# Mutating a nanobody against a YbjN domain-containing protein

The target is a YbjN domain-containing protein from Bacteria candidate phyla, possibly a single domain of it: MFNKKQQAQKDGLDIVYYEKMVNDLLSSFGLDPEKCRHRPRTLWSAYRGSALVYIDIFKLEDIDYIEISCPIMLLPSRNLLVFYKKLLEFNYQLMGVKFFVRDQWVYLAENRGLKGLDSDELKGMIERVSYHADRLDEALIEEFKSQTD

The starting binder is a nanobody: EVQLVESGGGLVRAGGSLRLSCAASLRSDNLGLYTMGWFRQDPGKEREFVAAIFLFNGSTSYPDSVKGRFTISKDNARNAVYLQMNNLKPEDTAVYYCAVAPGPYTSPEGYDYWGQGTQVTVSS

The two are predicted to dock like this:
């Protein structure tokens, strides 16, 4: 069972450094990082155009990660086999980003190990995820019009 | 910090209706970046998902057990959501909890803040 919540563990990686990097980037977009922050998590969200973007720093099996994600749509209630195949086909076509399903929702996301991340790569991750989310969400929603409940 | 206050619980006869309210005191103006949800729990059992609204786009989710009978809605005056419960059944008896998540979760693990709960009792 994976737990993305931050543990009360001391480690050698300076998470505060990376929090500052995220805060500085959000400030450069004209945003207030504290208003974007979802405590108690190391999690922020903000609009990038019409897309809602989440930035999540978390620890999994003693490794720190960062994930940029956009929620796309509720999982359709019918034709799930066709829908899942479509998502897998997109995952093959896309570079650096992937679809996944969590709690009845479809997301588009990119993640990597936190160590060694710099501001240019963080900005690139945000731009890639938001660009592909914006480009692909209408096509998926239109093709799968069935009620999601 | 987020504080949640539920209200509207009580005793009602089967077939009746109740409207639960949840007022959130969020530190941020960004309520639209959250999901507000309702869960219910019988003693000794796990919390059961009842309804959620993703405030970003108004998308709602319900399990089959309440679909068509319960409706979650947001207050345009902001910082509150409601759960309209119609055609109540004795099996709807439970403590109902309001909760807040930073995204469109339907499982309890995704919710970081919880209210203290309000009792709903449906008598036959």
């Amino acid at each position: 069972m994976f737990n993305k919540k931050q543990q009360a563990q001391k480690d050698g990686l300076d998470i505060v450094y990376y929090e500052k990097m995220v805060n500085d980037l959000l400030s450069s977009f004209g945003l207030d990082p504290e208003k974007c922050r979802h405590r108690p998590r190391t999690l922020w969200s903000a609009y990038r155009g019409s897309a809602l973007v989440y930035i999540d720093i978390f620890k999994l099996e003693d490794i720190d990660y960062i994930e940029i994600s956009c929620p796309i749509m509720l999982l359709p209630s019918r034709n799930l086999l066709v829908f899942y195949k479509k998502l897998l086909e997109f995952n093959y076509q896309l570079m650096g980003v992937k679809f996944f399903v969590r709690d009845q929702w479809v997301y588009l996301a990119e993640n990597r190990g936190l160590k060694g991340l710099d501001s240019d790569e963080l900005k690139g991750m945000i731009e890639r995820v938001s660009y592909h989310a914006d480009r692909l969400d209408e096509a998926l929603i239109e093709e799968f019009k069935s009620q999601t409940d | 910090e987020v504080q949640l206050v539920e209200s509207g619980g009580g005793l009602v006869r089967a077939g009746g209706s109740l409207r639960l309210s949840c007022a959130a005191s969020l530190r941020s103006d960004n309520l639209g970046l959250y999901t507000m949800g309702w869960f219910r729990q019988d003693p000794g059992k796990e919390r059961e998902f009842v309804a959620a609204i993703f405030l970003f786009n108004g998308s709602t989710s319900y399990p089959d057990s309440v679909k068509g009978r319960f409706t979650i809605s947001k207050d345009n005056a902001r910082n509150a959501v409601y759960l309209q419960m119609n055609n109540l059944k004795p099996e709807d008896t439970a403590v109902y909890y309001c909760a807040v998540a930073p995204g469109p979760y339907t499982s309890p693990e995704g919710y970081d803040y919880w209210g203290q709960g309000t009792q709903v009792t449906v008598s036959s």

The site on the target combines a helical stretch (E34 to C36), a basic loop (R37 to R41) and strands bearing hydrophobic and aromatic side chains, including L43, Y47, L52, Y54, W105 and Y107. The binder's CDR1 meets the helix and H38, CDR2 lies against the strands, and CDR3 reaches from the basic loop to target R102 and D103.

All structures and mutational effects described here are computed, not measured. Each round mutates the template, meaning the best design so far. Numbering is sequential along each chain rather than following an antibody scheme.

## Round 1: Y to R at position 105

Swapped into the template, Y to R at position 105 in CDR3 leaves predicted binding essentially unaltered. The tyrosine packs against target R102 and hydrogen-bonds to it. Arginine puts a like charge beside R102 but finds a hydrogen bond to target Y107, which may compensate. The template is retained.

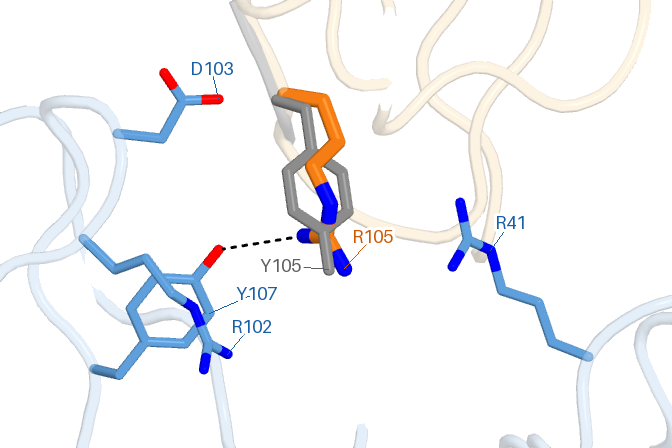
Y to R at position 105 near target R41, R102, D103 and Y107, with the old side chain gray, the new one orange and target residues blue. These views use one predicted model apiece and draw its polar contacts as dashes; the text counts only contacts that most of the models share.

## Round 2: S to I at position 28 and S to F at position 59

The binder with S to I at position 28 and S to F at position 59 is predicted to bind far less avidly than the template. In the template, S28 in CDR1 only grazes target K35, while S59 in CDR2 rests on target L74 and W105. Phenylalanine may be too large there, but the variant cannot be placed reliably, and either mutation could be responsible.

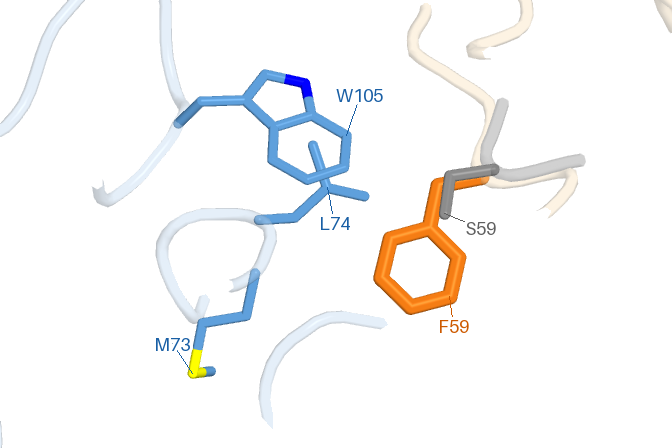
S to F at position 59, with target M73, L74 and W105.

## Round 3: F to N at position 54 and S to D at position 107

After F to N at position 54 and S to D at position 107, predicted binding deteriorates sharply. Binder F54 lies against target L52, P71 and W105, a hydrophobic patch poorly suited to asparagine. Binder S107 hydrogen-bonds to target D103, which would tend to repel an aspartate. Both explanations are plausible, but no dependable model of the complex emerges.

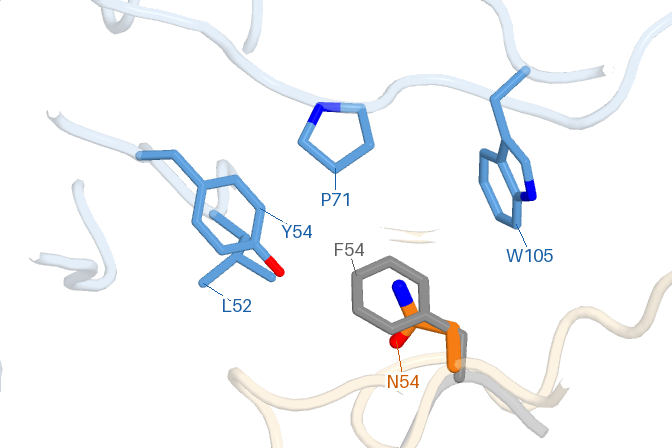
F to N at position 54, with target L52, Y54, P71 and W105.

## Round 4: P to S at position 104

Introducing P to S at position 104 should make predicted binding weaker. This CDR3 proline packs against target W105 and Y107. Serine still touches W105 but hydrogen-bonds to Y107 instead, and binder S107 loses its hydrogen bonds to target D103. Proline probably helps by stiffening the loop as well as by offering a nonpolar ring to the aromatics.

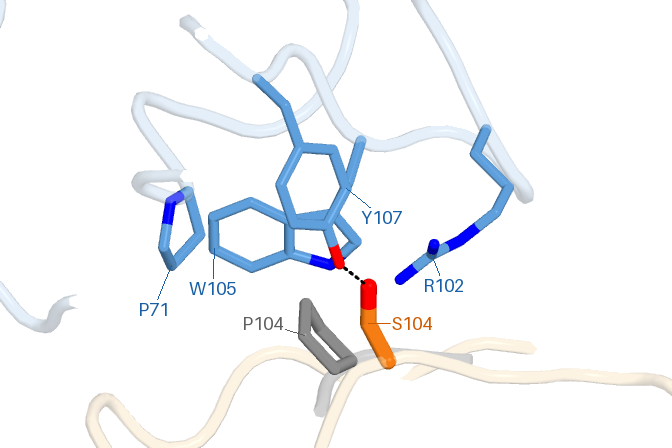
P to S at position 104, with target P71, R102, W105 and Y107.

## Round 5: Y to K at position 34

Swapped into the template, Y to K at position 34 in CDR1 boosts predicted binding. Lysine keeps the tyrosine's hydrogen bond to target H38 but not its packing. Binder N30 gains a hydrogen bond to the backbone of target R37, and the backbone of binder E109 gains one to target R41, while some CDR3 contacts lapse, including that of P104 with target Y107. The slimmer side chain may let the binder settle against the basic loop. This variant becomes the template.

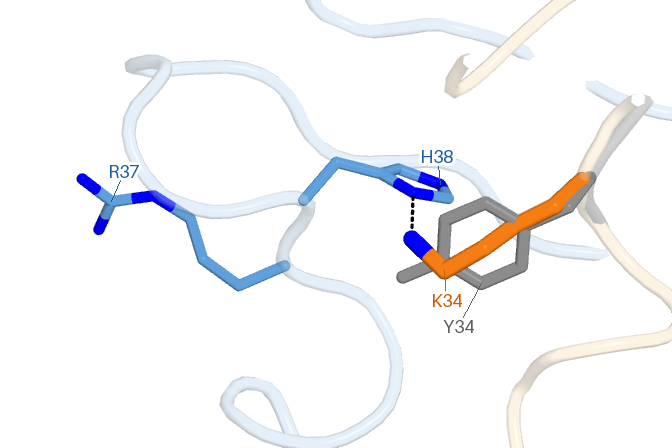
Y to K at position 34, with target R37 and H38.

## Round 6: N to T at position 30 and Y to R at position 105

The binder with N to T at position 30 and Y to R at position 105 is expected to bind less avidly than the template. The amide of binder N30 hydrogen-bonds to the backbone of target K35 and R37, whereas the shorter threonine merely packs against C36 and H38. Arginine again sits near target R102 and bonds to Y107. Since it was neutral in round 1, the threonine is the likelier cause.

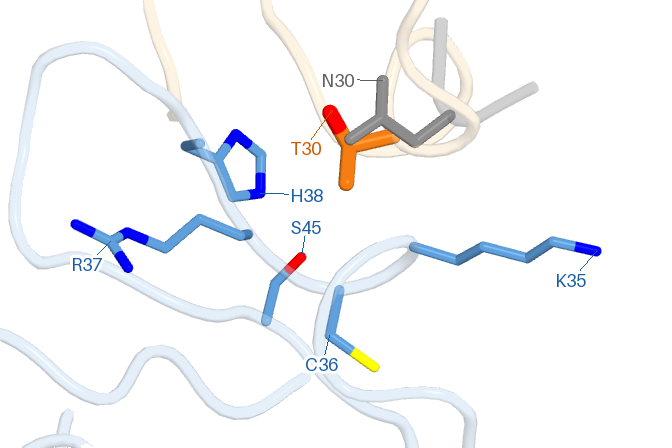
N to T at position 30, with target K35, C36, R37, H38 and S45.

## Round 7: N to T at position 30 and T to A at position 60

Predicted binding deteriorates after N to T at position 30 and T to A at position 60. Binder position 60 scarcely reaches target L74 with either side chain. Threonine 30 again forfeits the hydrogen bonds to the target backbone, and a salt bridge gained between binder D29 and target K35 does not rescue the variant. Suspicion falls on position 30, although it is not mutated alone.

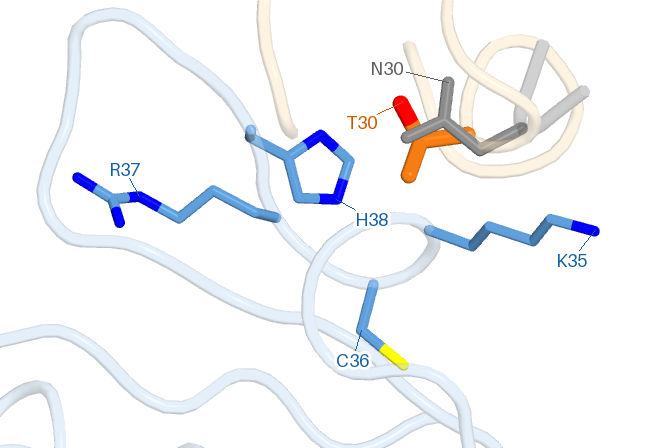
N to T at position 30, with target K35, C36, R37 and H38.

## Round 8: S to V at position 59 and P to K at position 104

Adding S to V at position 59 and P to K at position 104 should make predicted binding much weaker. Both original residues rest on target W105. Valine adds branched bulk there, while lysine removes the proline's rigidity and brings a long, charged chain to an aromatic surface. The variant has no trustworthy binding pose, and the two effects cannot be separated.

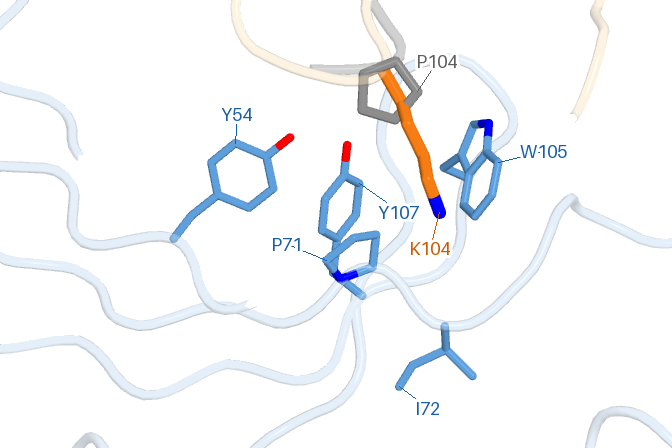
P to K at position 104, laid onto the template's pose, with target Y54, P71, I72, W105 and Y107.

## Round 9: P to V at position 102

Swapped into the template, P to V at position 102 severely impairs predicted binding. This CDR3 proline nestles against target H38, R41 and L43, and its backbone hydrogen-bonds to target Y54. Valine is also nonpolar, but its branched shape may fit badly. With no reliable placement of the variant, that remains an inference.

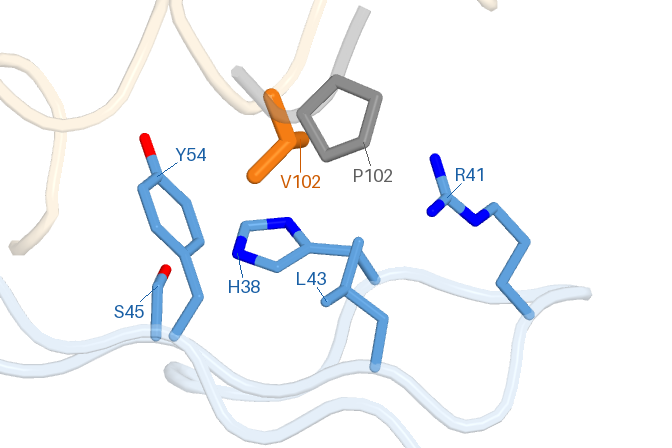
P to V at position 102, with target H38, R41, L43, S45 and Y54.

## Round 10: L to G at position 33 and S to A at position 59

The binder with L to G at position 33 and S to A at position 59 is predicted to bind more avidly than the template. Glycine gives up the leucine's packing on target Y47 and makes a backbone hydrogen bond to target Y54, while binder P102 loses its own. Alanine touches target L74 as well as W105, as suits a small nonpolar group. Binder N30 adds contacts with target C36 and H38, suggesting that CDR1 sits closer. Neither mutation can be credited alone, and both pass into the new template.

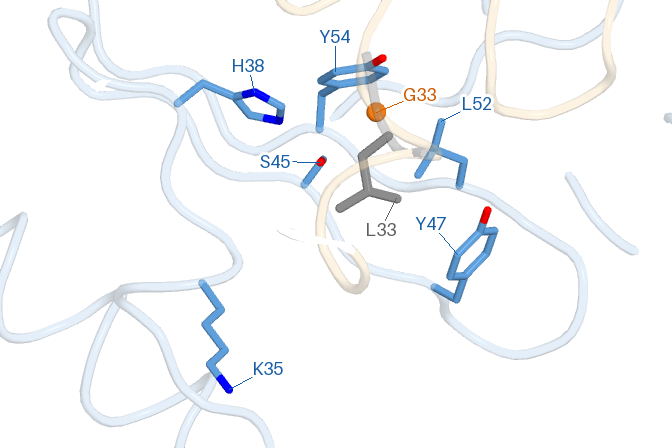
L to G at position 33, with target K35, H38, S45, Y47, L52 and Y54.

## Round 11: Y to R at position 105

Predicted binding remains comparable after Y to R at position 105. The tyrosine's packing against target R102 gives way to a positive charge near both R41 and R102. The contacts do not explain why this is tolerated, and the template keeps its tyrosine.

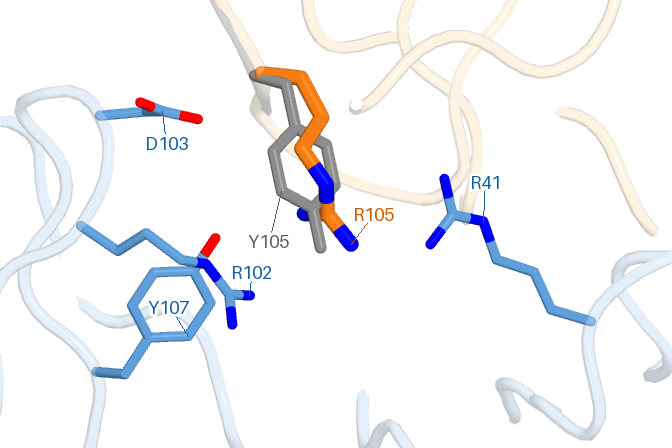
Y to R at position 105, with target R41, R102, D103 and Y107.

## Round 12: N to T at position 30 and P to V at position 102

Adding N to T at position 30 and P to V at position 102 should make predicted binding weaker. Binder N30 now hydrogen-bonds to target H38 and S45 as well as to the backbone of K35 and R37, whereas threonine only leans on H38. Valine keeps contact with target H38 and L43 but exchanges R41 for Y54. Either change could contribute.

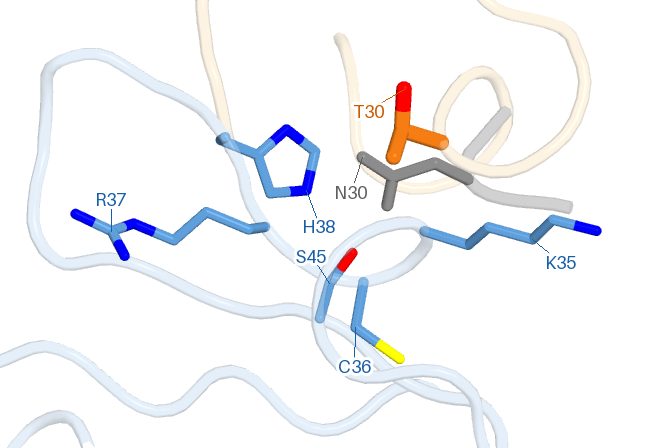
N to T at position 30, with target K35, C36, R37, H38 and S45.

## Round 13: P to V at position 102

Swapped into the template alone, P to V at position 102 impairs predicted binding, though less severely than in round 9. Valine again trades target R41 for Y54. Binder G110 loses its backbone hydrogen bond to R41, and binder D112 leaves target P40, although binder S107 regains hydrogen bonds to target D103. The valine appears to shift CDR3 away from the basic loop.

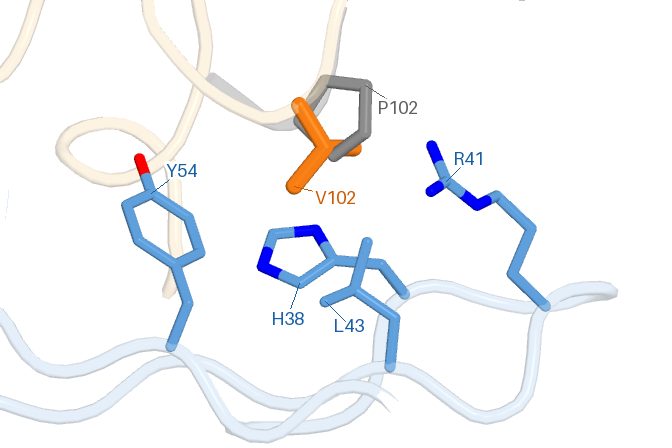
P to V at position 102, with target H38, R41, L43 and Y54.

## Round 14: E to D at position 109 and G to K at position 110

The binder with E to D at position 109 and G to K at position 110 is expected to bind about as avidly as the template. Either acid at 109 only brushes target R41. Position 110 bonds to R41 through its backbone, which lysine preserves, so these side chains seem to matter little. The template stands.

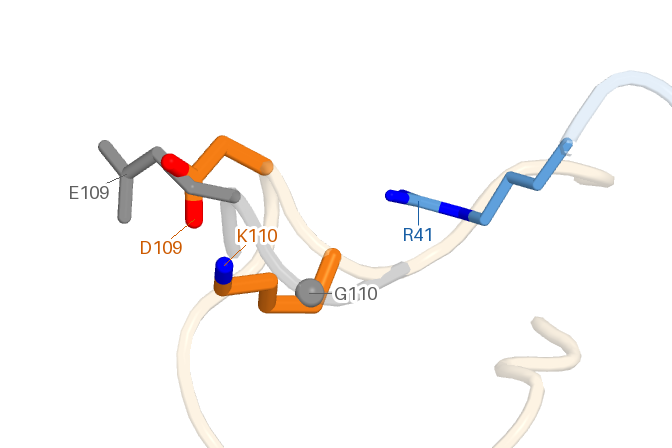
G to K at position 110 and E to D at position 109, with target R41.

## Round 15: S to R at position 107

After S to R at position 107, predicted binding remains comparable. The serine makes only marginal contact with target D103, whereas arginine packs against it and forms a salt bridge. The cost of desolvating and ordering a long, charged side chain may cancel the gain. The mutation is not carried forward.

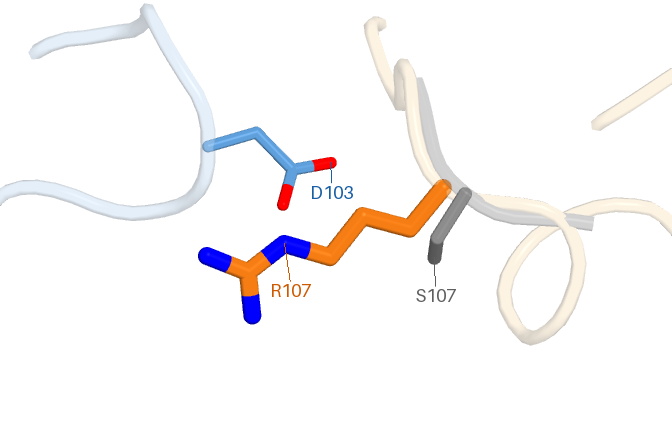
S to R at position 107, with target D103.

## Round 16: G to D at position 32 and Y to R at position 105

Adding G to D at position 32 and Y to R at position 105 should make predicted binding no different. The CDR1 glycine hardly meets target Y47 and L52, while aspartate packs against Y47 and hydrogen-bonds to it. Arginine again lies near target R41 and R102. Binder A59 and P104 lose some packing, perhaps offsetting the new contacts, and the template is unchanged.

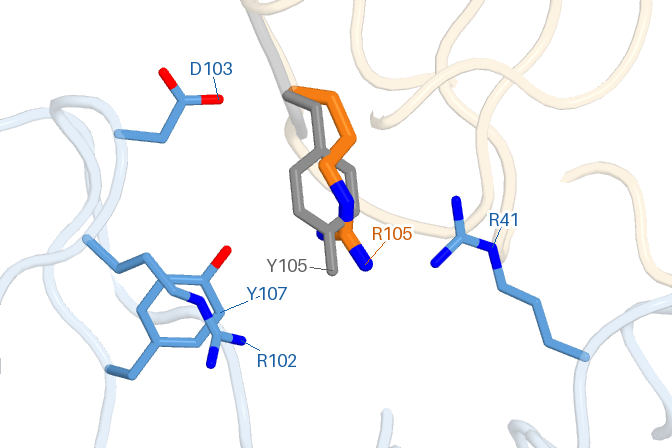
Y to R at position 105, with target R41, R102, D103 and Y107.

## Round 17: P to G at position 102

Swapped into the template, P to G at position 102 does not appreciably alter predicted binding. Glycine surrenders nearly all the packing on target H38, R41 and L43. As with valine, binder G110 loses its bond to R41 and binder S107 gains bonds to target D103. Proline's contacts are therefore dispensable, and valine's penalty more likely arises from its branched shape. The template keeps proline.

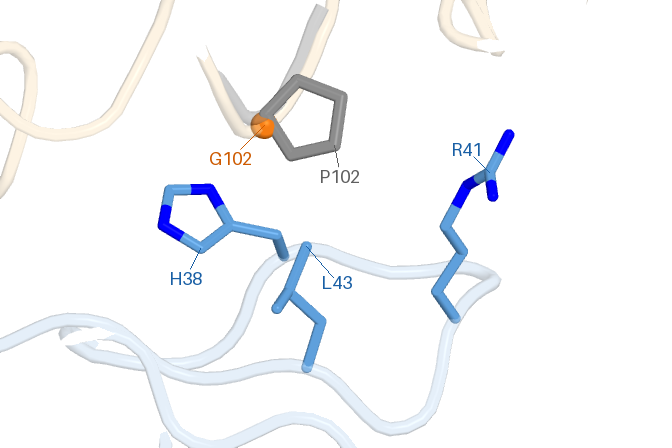
P to G at position 102, with target H38, R41 and L43.

## Round 18: T to A at position 60 and P to V at position 102

The binder with T to A at position 60 and P to V at position 102 is predicted to bind less avidly than the template. Position 60 stays at the fringe of target L74. Valine again moves from target R41 to Y54, and binder D112 loses target P40. Round 13 shows that valine suffices for such a decline.

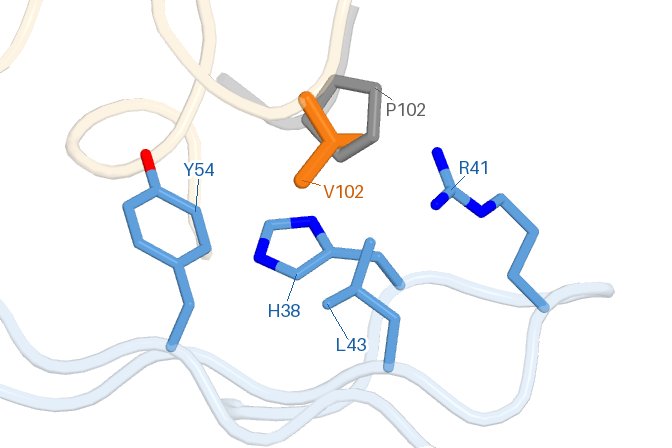
P to V at position 102, with target H38, R41, L43 and Y54.

## The final design

The best design overall comes from round 10. It carries Y to K at position 34, L to G at position 33 and S to A at position 59, has a confidently modelled interface, and is predicted to bind far better than the starting nanobody.

Its sequence is: EVQLVESGGGLVRAGGSLRLSCAASLRSDNLGGKTMGWFRQDPGKEREFVAAIFLFNGATSYPDSVKGRFTISKDNARNAVYLQMNNLKPEDTAVYYCAVAPGPYTSPEGYDYWGQGTQVTVSS

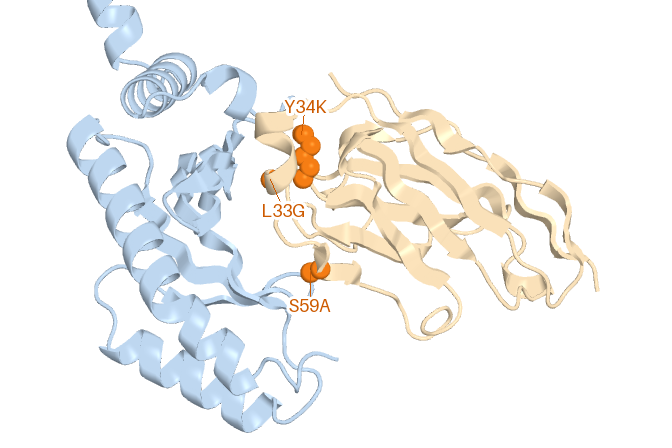
The final complex, with the target pale blue, the binder pale orange and side chains that differ from the start as orange spheres.

## What the target wants from a binder

In CDR1, the predictions favor asparagine at position 30, hydrogen-bonding to the target backbone at K35 and R37, and lysine at 34 against target H38. They also favor glycine at 33, with its backbone bonded to target Y54, together with alanine at 59 in CDR2, against target L74 and W105. Binder F54 and F56 cover the hydrophobic patch around target L52, although neither is tested alone.

In CDR3, the predictions favor proline at 104 against target W105 and Y107, and proline or glycine at 102. Binder D112 pairs with target R41 and binder Y113 bonds to the backbone of target R39, but neither is varied. Positions 105, 107, 109 and 110 accept some substitutions without predicted gain, even when a salt bridge is added.

The clearest mutations to avoid are valine at 102 and serine at 104. On the weaker evidence of paired mutations, the predictions also disfavor threonine at 30, bulkier residues at 59, lysine at 104, and the combination of asparagine at 54 with aspartate at 107.